The target was the minor tail protein, with the sequence: MADLAELPWFLCTGNYRGIVPDTLDVGIRPDQYRPWAEVTLTPHLVGDDNRIVTGEVERRLVGLTPPVTVLLLPTKARIETGVLRLPRLNAPAGETDPPTQGEIDEQQAAEGVPLIANDDGDTLELGTTRLAWRVEFGPMTILGTSYRFAGFYFLSPTVTGYDPDDPEWVPPAVDLTTVGRFVPAP

The starting minibinder had the sequence: MKEEEKELIKEILKEIEDRIDDPEEYADIILKQLEEGNEVVLGNPELPEPVIFDVEDIRERLRRR

Folding the sequences together gives this model.
């Protein structure tokens, strides 16, 4: 039986406390606000020229009989108190109070969104395509005011030597604020 | 019927993943794969269990309705 945990993966991270829109001219230090935003990461397959091959990622697992197809879903994530993470069930949204040091420490410990990585076709039948992620930001709330940030694409990292049975394996991390970005060719 | 199968797949998609913007498109993909004899596994690493579509499970659910 196929298991998604057998696919290589990485941890997508991001800290947005140091990012203040130019239009927010109130002399606020980054540690005095709590950026909040919905974030959607949508998987796509791209060719060698970064052209979109398909909107949905639908590929067979290598070597299975009967054939098994993996269909990857979009991932809903959230920037909560400046940190990109999976959403908490009861997390308050849009808080305007500065975070305490304890809240900062807790959020950093929860940082990251697990996403499927590339592995040069060892696990998925990718052919000449590569997995990429489209990032879309909902309105980013900073001190009660909403701002819009442009979305982008990035290539999923290639992970080699992944062993799903190794409890000591650590996923690579990709910082969403510094990752190489692209816009797909038409 | 193929239409009944598609509607059931869409219902399952909505119950499991509210992040799917176009369940019609995903249901078309899943149904095509099932018709070709492929099992379909969907999800991401953050899901506790993969969601699996198998043609016999879909047919059995339709028989029970």
């Amino acid at each position: 039986m196929a298991d998604l945990a057998e696919l290589p993966w990485f941890l997508c991270t991001g800290n947005y406390r140091g990012i203040v829109p130019d239009t927010l001219d109130v002399g606020i230090r980054p540690d005095q606000y709590r950026p909040w935003a919905e974030v959607t990461l949508t998987p796509h397959l791209v060719g060698d020229d970064n052209r979109i091959v398909t909107g949905e990622v639908e590929r067979r697992l290598v070597g299975l009989t009967p054939p098994v197809t993996v269909l990857l879903l979009p991932t809903k994530a959230r920037i909560e108190t400046g940190v990109l993470r999976l959403p908490r069930l009861n997390a308050p949204a849009g808080e305007t109070d500065p975070p305490t040091q304890g809240e900062i420490d807790e959020q950093q410990a929860a940082e990251g969104v697990p996403l499927i990585a590339n592995d040069d076709g060892d696990t998925l039948e990718l052919g000449t395509t590569r997995l990429a992620w489209r990032v879309e930001f909902g309105p980013m709330t900073i001190l009660g005011t909403s701002y819009r940030f442009a979305g982008f694409y990035f290539l999923s990292p290639t992970v080699t030597g992944y062993d799903p049975d190794d409890p000591e394996w650590v996923p690579p991390a990709v910082d969403l604020t510094t990752v190489g970005r692209f816009v797909p060719a038409p | 019927m193929k239409e009944e199968e598609k509607e059931l797949i869409k219902e399952i998609l909505k119950e499991i993943e509210d992040r799917i913007d176009d369940p019609e498109e995903y249901a078309d993909i899943i149904l095509k794969q099932l018709e070709e004899g492929n099992e379909v596994v969907l999800g991401n690493p953050e899901l506790p269990e993969p969601v699996i579509f198998d043609v016999e499970d879909i047919r059995e659910r339709l028989r029970r309705r």

All structures and binding outcomes described here came from prediction, and none was measured.

When the binder received tyrosine in place of Arg19, histidine in place of Gln33 and tryptophan in place of Asn44, predicted binding weakened. Position 19 lost its hydrogen bond to target Pro74, position 33 to target Thr69, and position 44 to target Leu73 and Thr75. The rings probably could not reproduce the original polar geometry.

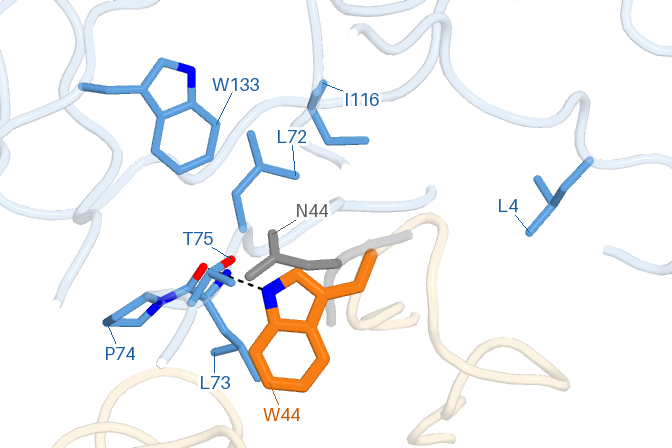
Tryptophan (orange) in place of binder Asn44 (gray), with target residues including Leu73 and Thr75 in blue. Dashes in these pictures mark polar contacts in a single prediction; the text follows the consensus of the predictions, so the two can differ.

The second round tried alanine in place of Glu17, serine in place of Asp18 and valine in place of Ile30, which worsened modelled binding. Position 18 lost its backbone hydrogen bond to target Lys76, and the shorter valine scarcely reached target Leu71. Either loss could have contributed.

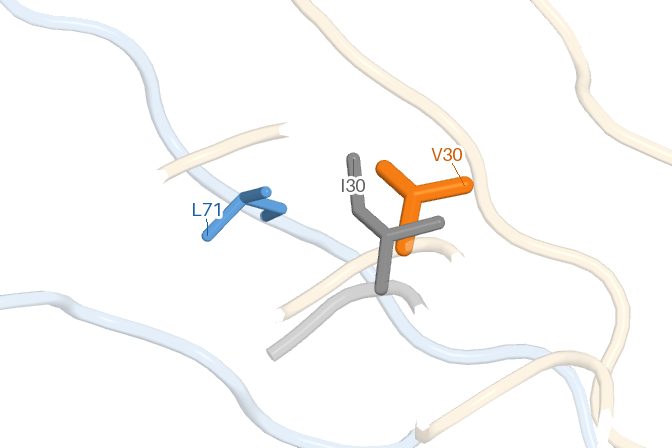
Valine in place of binder Ile30, beside target Leu71.

With glycine in place of Asn38 and leucine in place of Asn44, expected binding went down. Glycine only brushed target Pro67, while leucine lay against target Leu73 but could not hydrogen-bond to its backbone. A new salt bridge from binder Glu36 to target Arg60 apparently did not compensate.

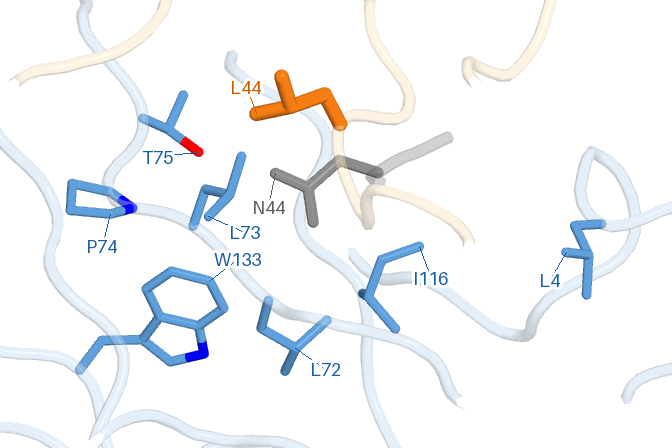
Leucine in place of binder Asn44, near target Leu73 and Thr75.

Taken together, arginine in place of Ile30 and phenylalanine in place of Gly43 strongly disfavored predicted binding. No reliable pose emerged. Both original residues had met target Leu71, one by packing and one through its backbone, so charge or bulk there may have been hard to accommodate.

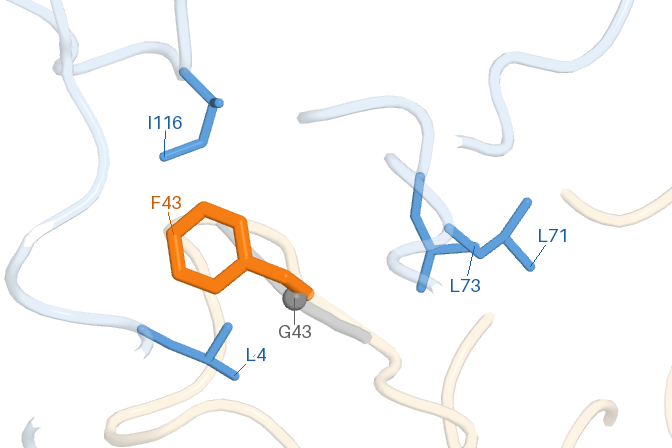
Phenylalanine in place of binder Gly43, near target Leu71 and Leu73.

For leucine in place of Ile20, tyrosine in place of Ile30 and phenylalanine in place of Leu47, the direction of computed binding was steeply downward. The binder could not be placed with confidence. The isoleucines had rested on target Leu73 and Leu71, a patch that perhaps required shape as well as hydrophobicity.

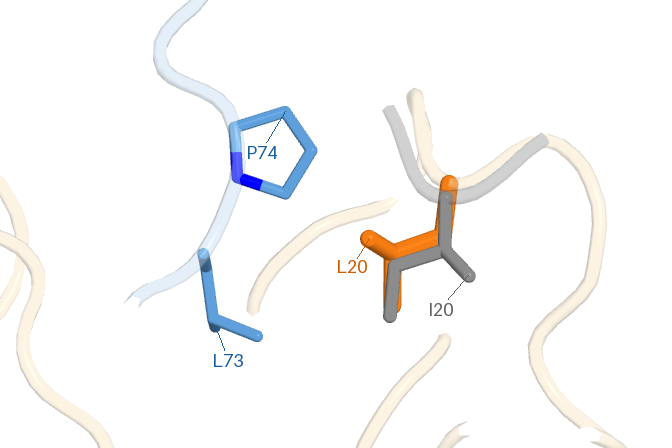
Leucine in place of binder Ile20, near target Leu73 and Pro74.

When asparagine was put in place of Arg19, tyrosine in place of Val41 and leucine in place of Pro50, predicted binding weakened. The arginine had contacted target Pro74 and Lys76, and the other two target Leu4, but the new pose was too uncertain to explain the result. The starting sequence remained the best design so far.

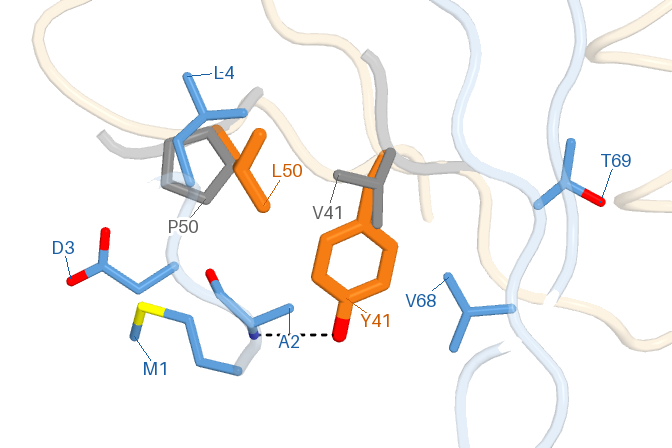
Tyrosine in place of binder Val41 and leucine in place of Pro50, near target Leu4 and Val68.

The seventh round tried arginine in place of both Lys32 and Val41, which improved modelled binding. Binder Arg32 formed a salt bridge with target Glu58, where lysine had made no lasting contact. Binder Arg41 stopped packing against target Val68 but preserved the backbone pairing with target Thr69 and Leu71. The salt bridge was a plausible cause, though neither replacement was tested alone. Both were carried forward.

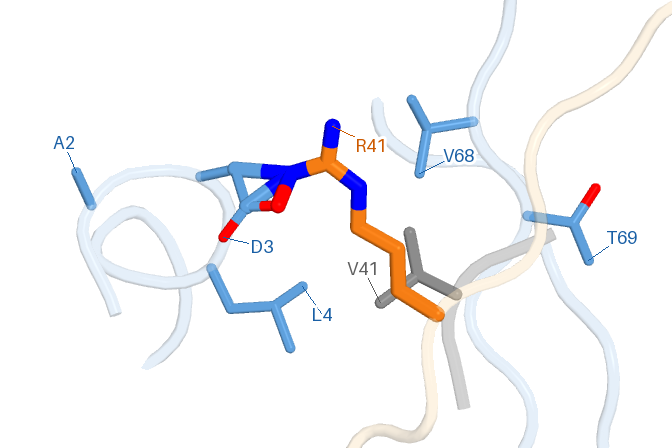
Arginine in place of binder Val41, near target Leu4, Val68 and Thr69.

With lysine in place of Glu15, isoleucine in place of Arg19 and proline in place of Asp21, expected binding fell sharply relative to the best design so far. The binder shifted, and position 19 gave up its contacts with target Pro74 and Thr75. New backbone bonds to target Lys76, and the proline's packing against target Pro74 and Lys76, seemingly fell short of replacing them.

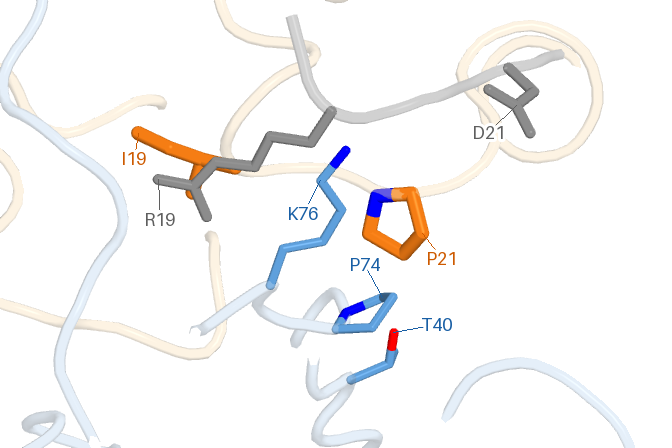
Isoleucine in place of binder Arg19 and proline in place of Asp21, near target Pro74 and Lys76, with the old binder laid onto the new pose.

As a group, asparagine in place of Tyr26, methionine in place of Glu39 and phenylalanine in place of Asn44 strongly disfavored predicted binding. No trustworthy pose was found. Removing the tyrosine ring from target Leu71 and Leu73, along with the amide that bonded to the latter's backbone, offered a possible explanation.

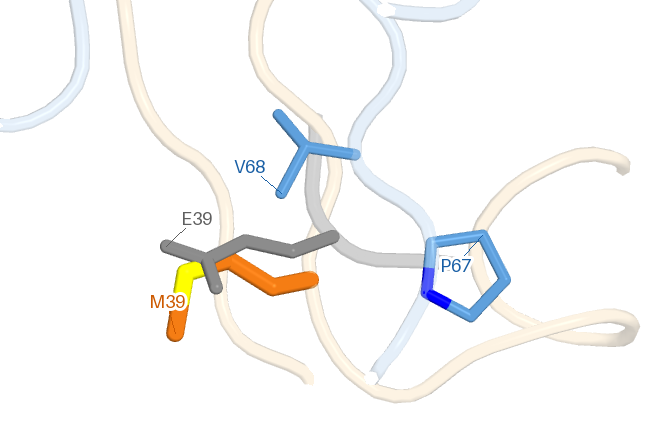
Methionine in place of binder Glu39, laid onto the earlier pose near target Pro67 and Val68.

For isoleucine in place of Arg41 and aspartate in place of Asn44, computed binding moved downward. Isoleucine kept the strand pairing and added packing against target Ala2 and Val68. Suspicion therefore fell on aspartate, which lacked asparagine's hydrogen-bond donor and lost the bond to the backbone of target Leu73.

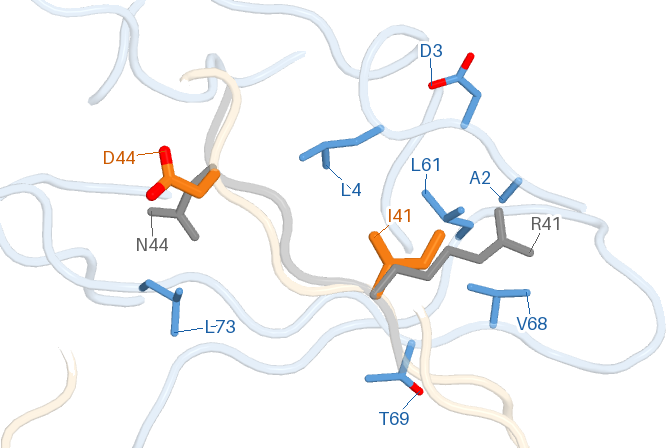
Isoleucine in place of binder Arg41 and aspartate in place of Asn44, near target Leu4, Val68 and Leu73.

When phenylalanine was put in place of Leu42 and arginine in place of Glu46, predicted binding weakened greatly. Phenylalanine still covered target Leu71 and Leu73, but binder Asn44 ceased to pack against the latter, and position 46 lost its hydrogen bond to target Thr75. Crowding, charge reversal or both may have been responsible.

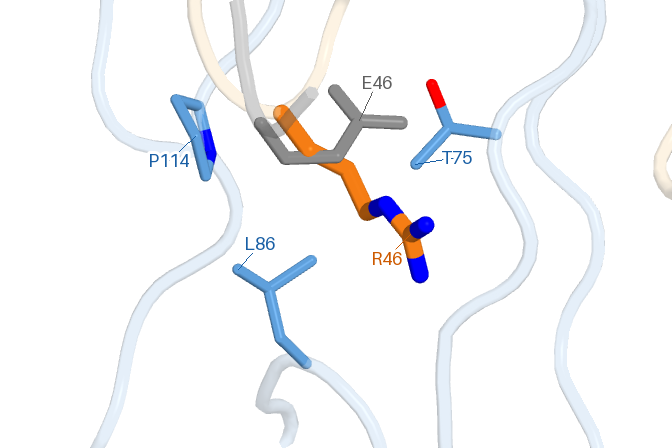
Arginine in place of binder Glu46, near target Thr75, Leu86 and Pro114.

The twelfth round tried lysine in place of Glu15, serine in place of Glu17 and tyrosine in place of Leu31, which greatly improved modelled binding. None of these positions had held a steady contact, and only the serine gained one, a backbone hydrogen bond to target Lys76. Nearby, binder Arg19 now paired backbones with target Lys76, lay against target Leu86 and bonded to the backbone of target Pro87. Binder Glu25 also no longer sat close to the like-charged target Glu56. A better-seated loop probably helped, though no single replacement could be credited. This became the best design so far.

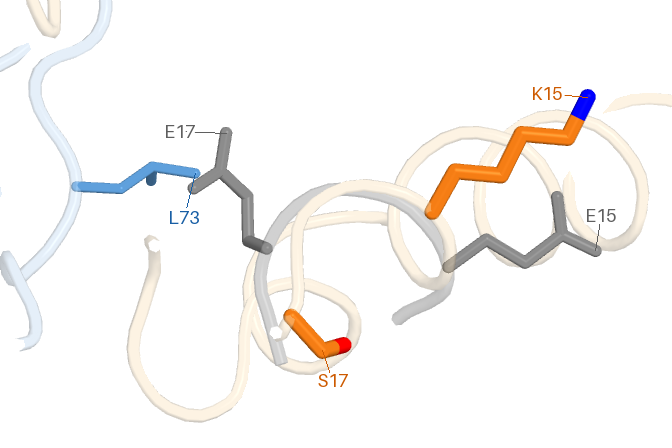
Serine in place of binder Glu17 and lysine in place of Glu15, with target Leu73.

With tyrosine in place of Ile16 and isoleucine in place of Arg19, expected binding dropped steeply. Position 16 stayed off the interface, whereas position 19 lost target Lys76, Leu86 and Pro87, and binder Asp21 lost its backbone bond to target Pro74. A short, branched side chain seemed unable to anchor this loop.

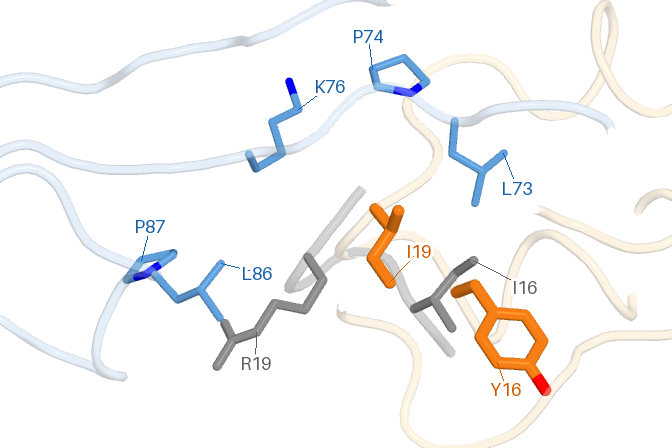
Isoleucine in place of binder Arg19 and tyrosine in place of Ile16, with target Lys76, Leu86 and Pro87.

Taken as a pair, lysine in place of Ile29 and phenylalanine in place of Leu42 strongly disfavored predicted binding. Lysine formed a salt bridge with target Glu56 but abandoned target Leu71. Phenylalanine kept leucine's partners, yet binder Ser17 and Arg19 lost their bonds to target Lys76, suggesting a disturbance that spread to the loop.

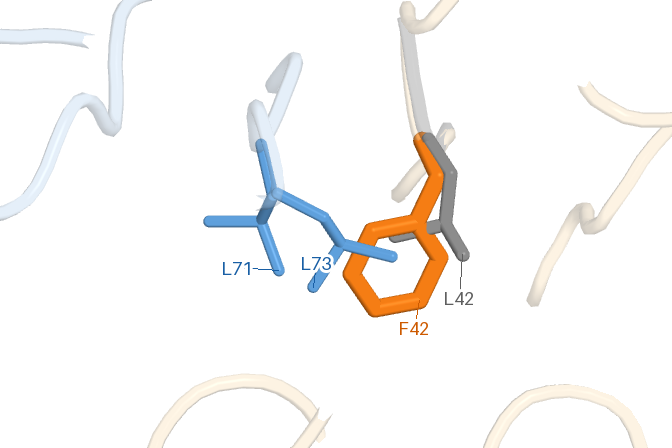
Phenylalanine in place of binder Leu42, beside target Leu71 and Leu73.

For asparagine in place of Gln33, alanine in place of Glu46 and glutamate in place of Arg59, computed binding stayed about level. The shorter amide still bonded to target Glu58 and Thr69, and position 59 remained out of contact. Alanine lost the hydrogen bond to target Thr75, but binder Asn44 gained one, perhaps compensating. These replacements were not retained.

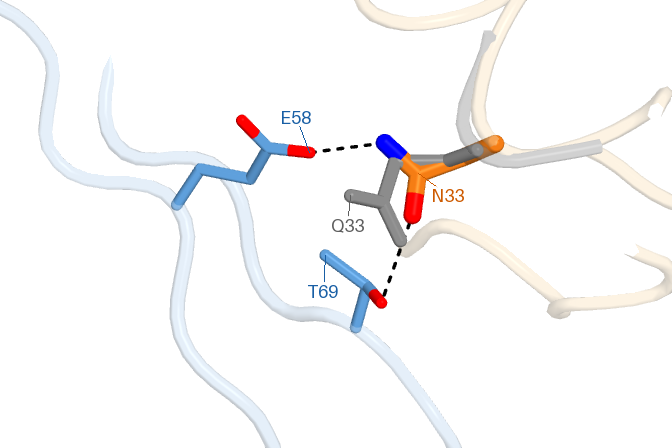
Asparagine in place of binder Gln33, beside target Glu58 and Thr69.

When isoleucine was put in place of Arg19, aspartate in place of Pro23 and leucine in place of Glu39, predicted binding weakened greatly. The pose moved, position 19 left the interface, and position 39 lost its backbone pairing with target Pro67 and Thr69. These losses apparently outweighed the aspartate's new salt bridge to target Lys76.

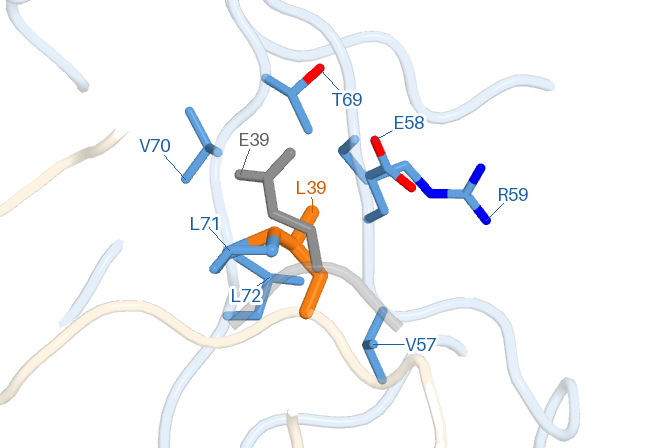
Leucine in place of binder Glu39, near target Thr69 and Leu71, with the old binder laid onto the new pose.

The best design overall came from the twelfth round and carried Lys15, Ser17, Tyr31, Arg32 and Arg41. It was predicted to bind far better than the start, through a confidently modelled interface, and had the sequence: MKEEEKELIKEILKKISDRIDDPEEYADIIYRQLEEGNEVRLGNPELPEPVIFDVEDIRERLRRR

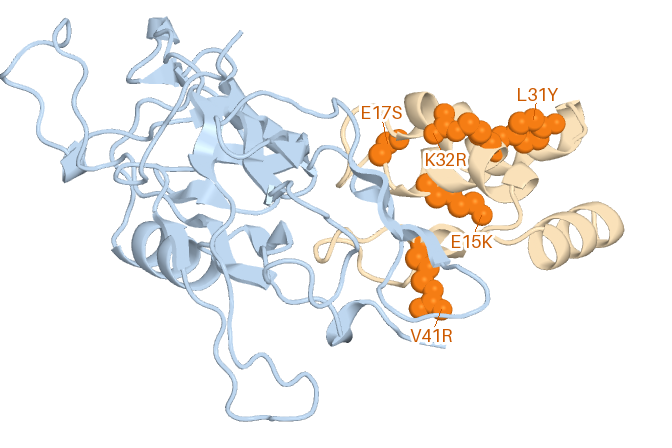
The final complex, with the target pale blue, the binder pale orange and side chains that differ from the start as orange spheres.

The predictions favored a binder whose positions 39, 41 and 43 paired backbones with target Pro67, Thr69 and Leu71. Around this strand, they favored aliphatic side chains at binder positions 20, 29, 30 and 42 and tyrosine at 26, covering target Leu71 and Leu73, with binder Pro45 against target Pro114 to Ile116. The preferred polar groups were arginine at 32 and an amide at 33 facing target Glu58, asparagine at 44 bonding to the backbone of target Leu73, and a loop bearing Ser17 and Arg19 alongside target Lys76.

They argued against replacing binder Arg19 or Asn44, adding bulk at 42 or 43, and resizing or charging the residues over target Leu71. Because replacements always came in groups, these preferences remained inferences, best supported at binder positions 19, 30 and 44, where several different substitutes each accompanied weaker predicted binding.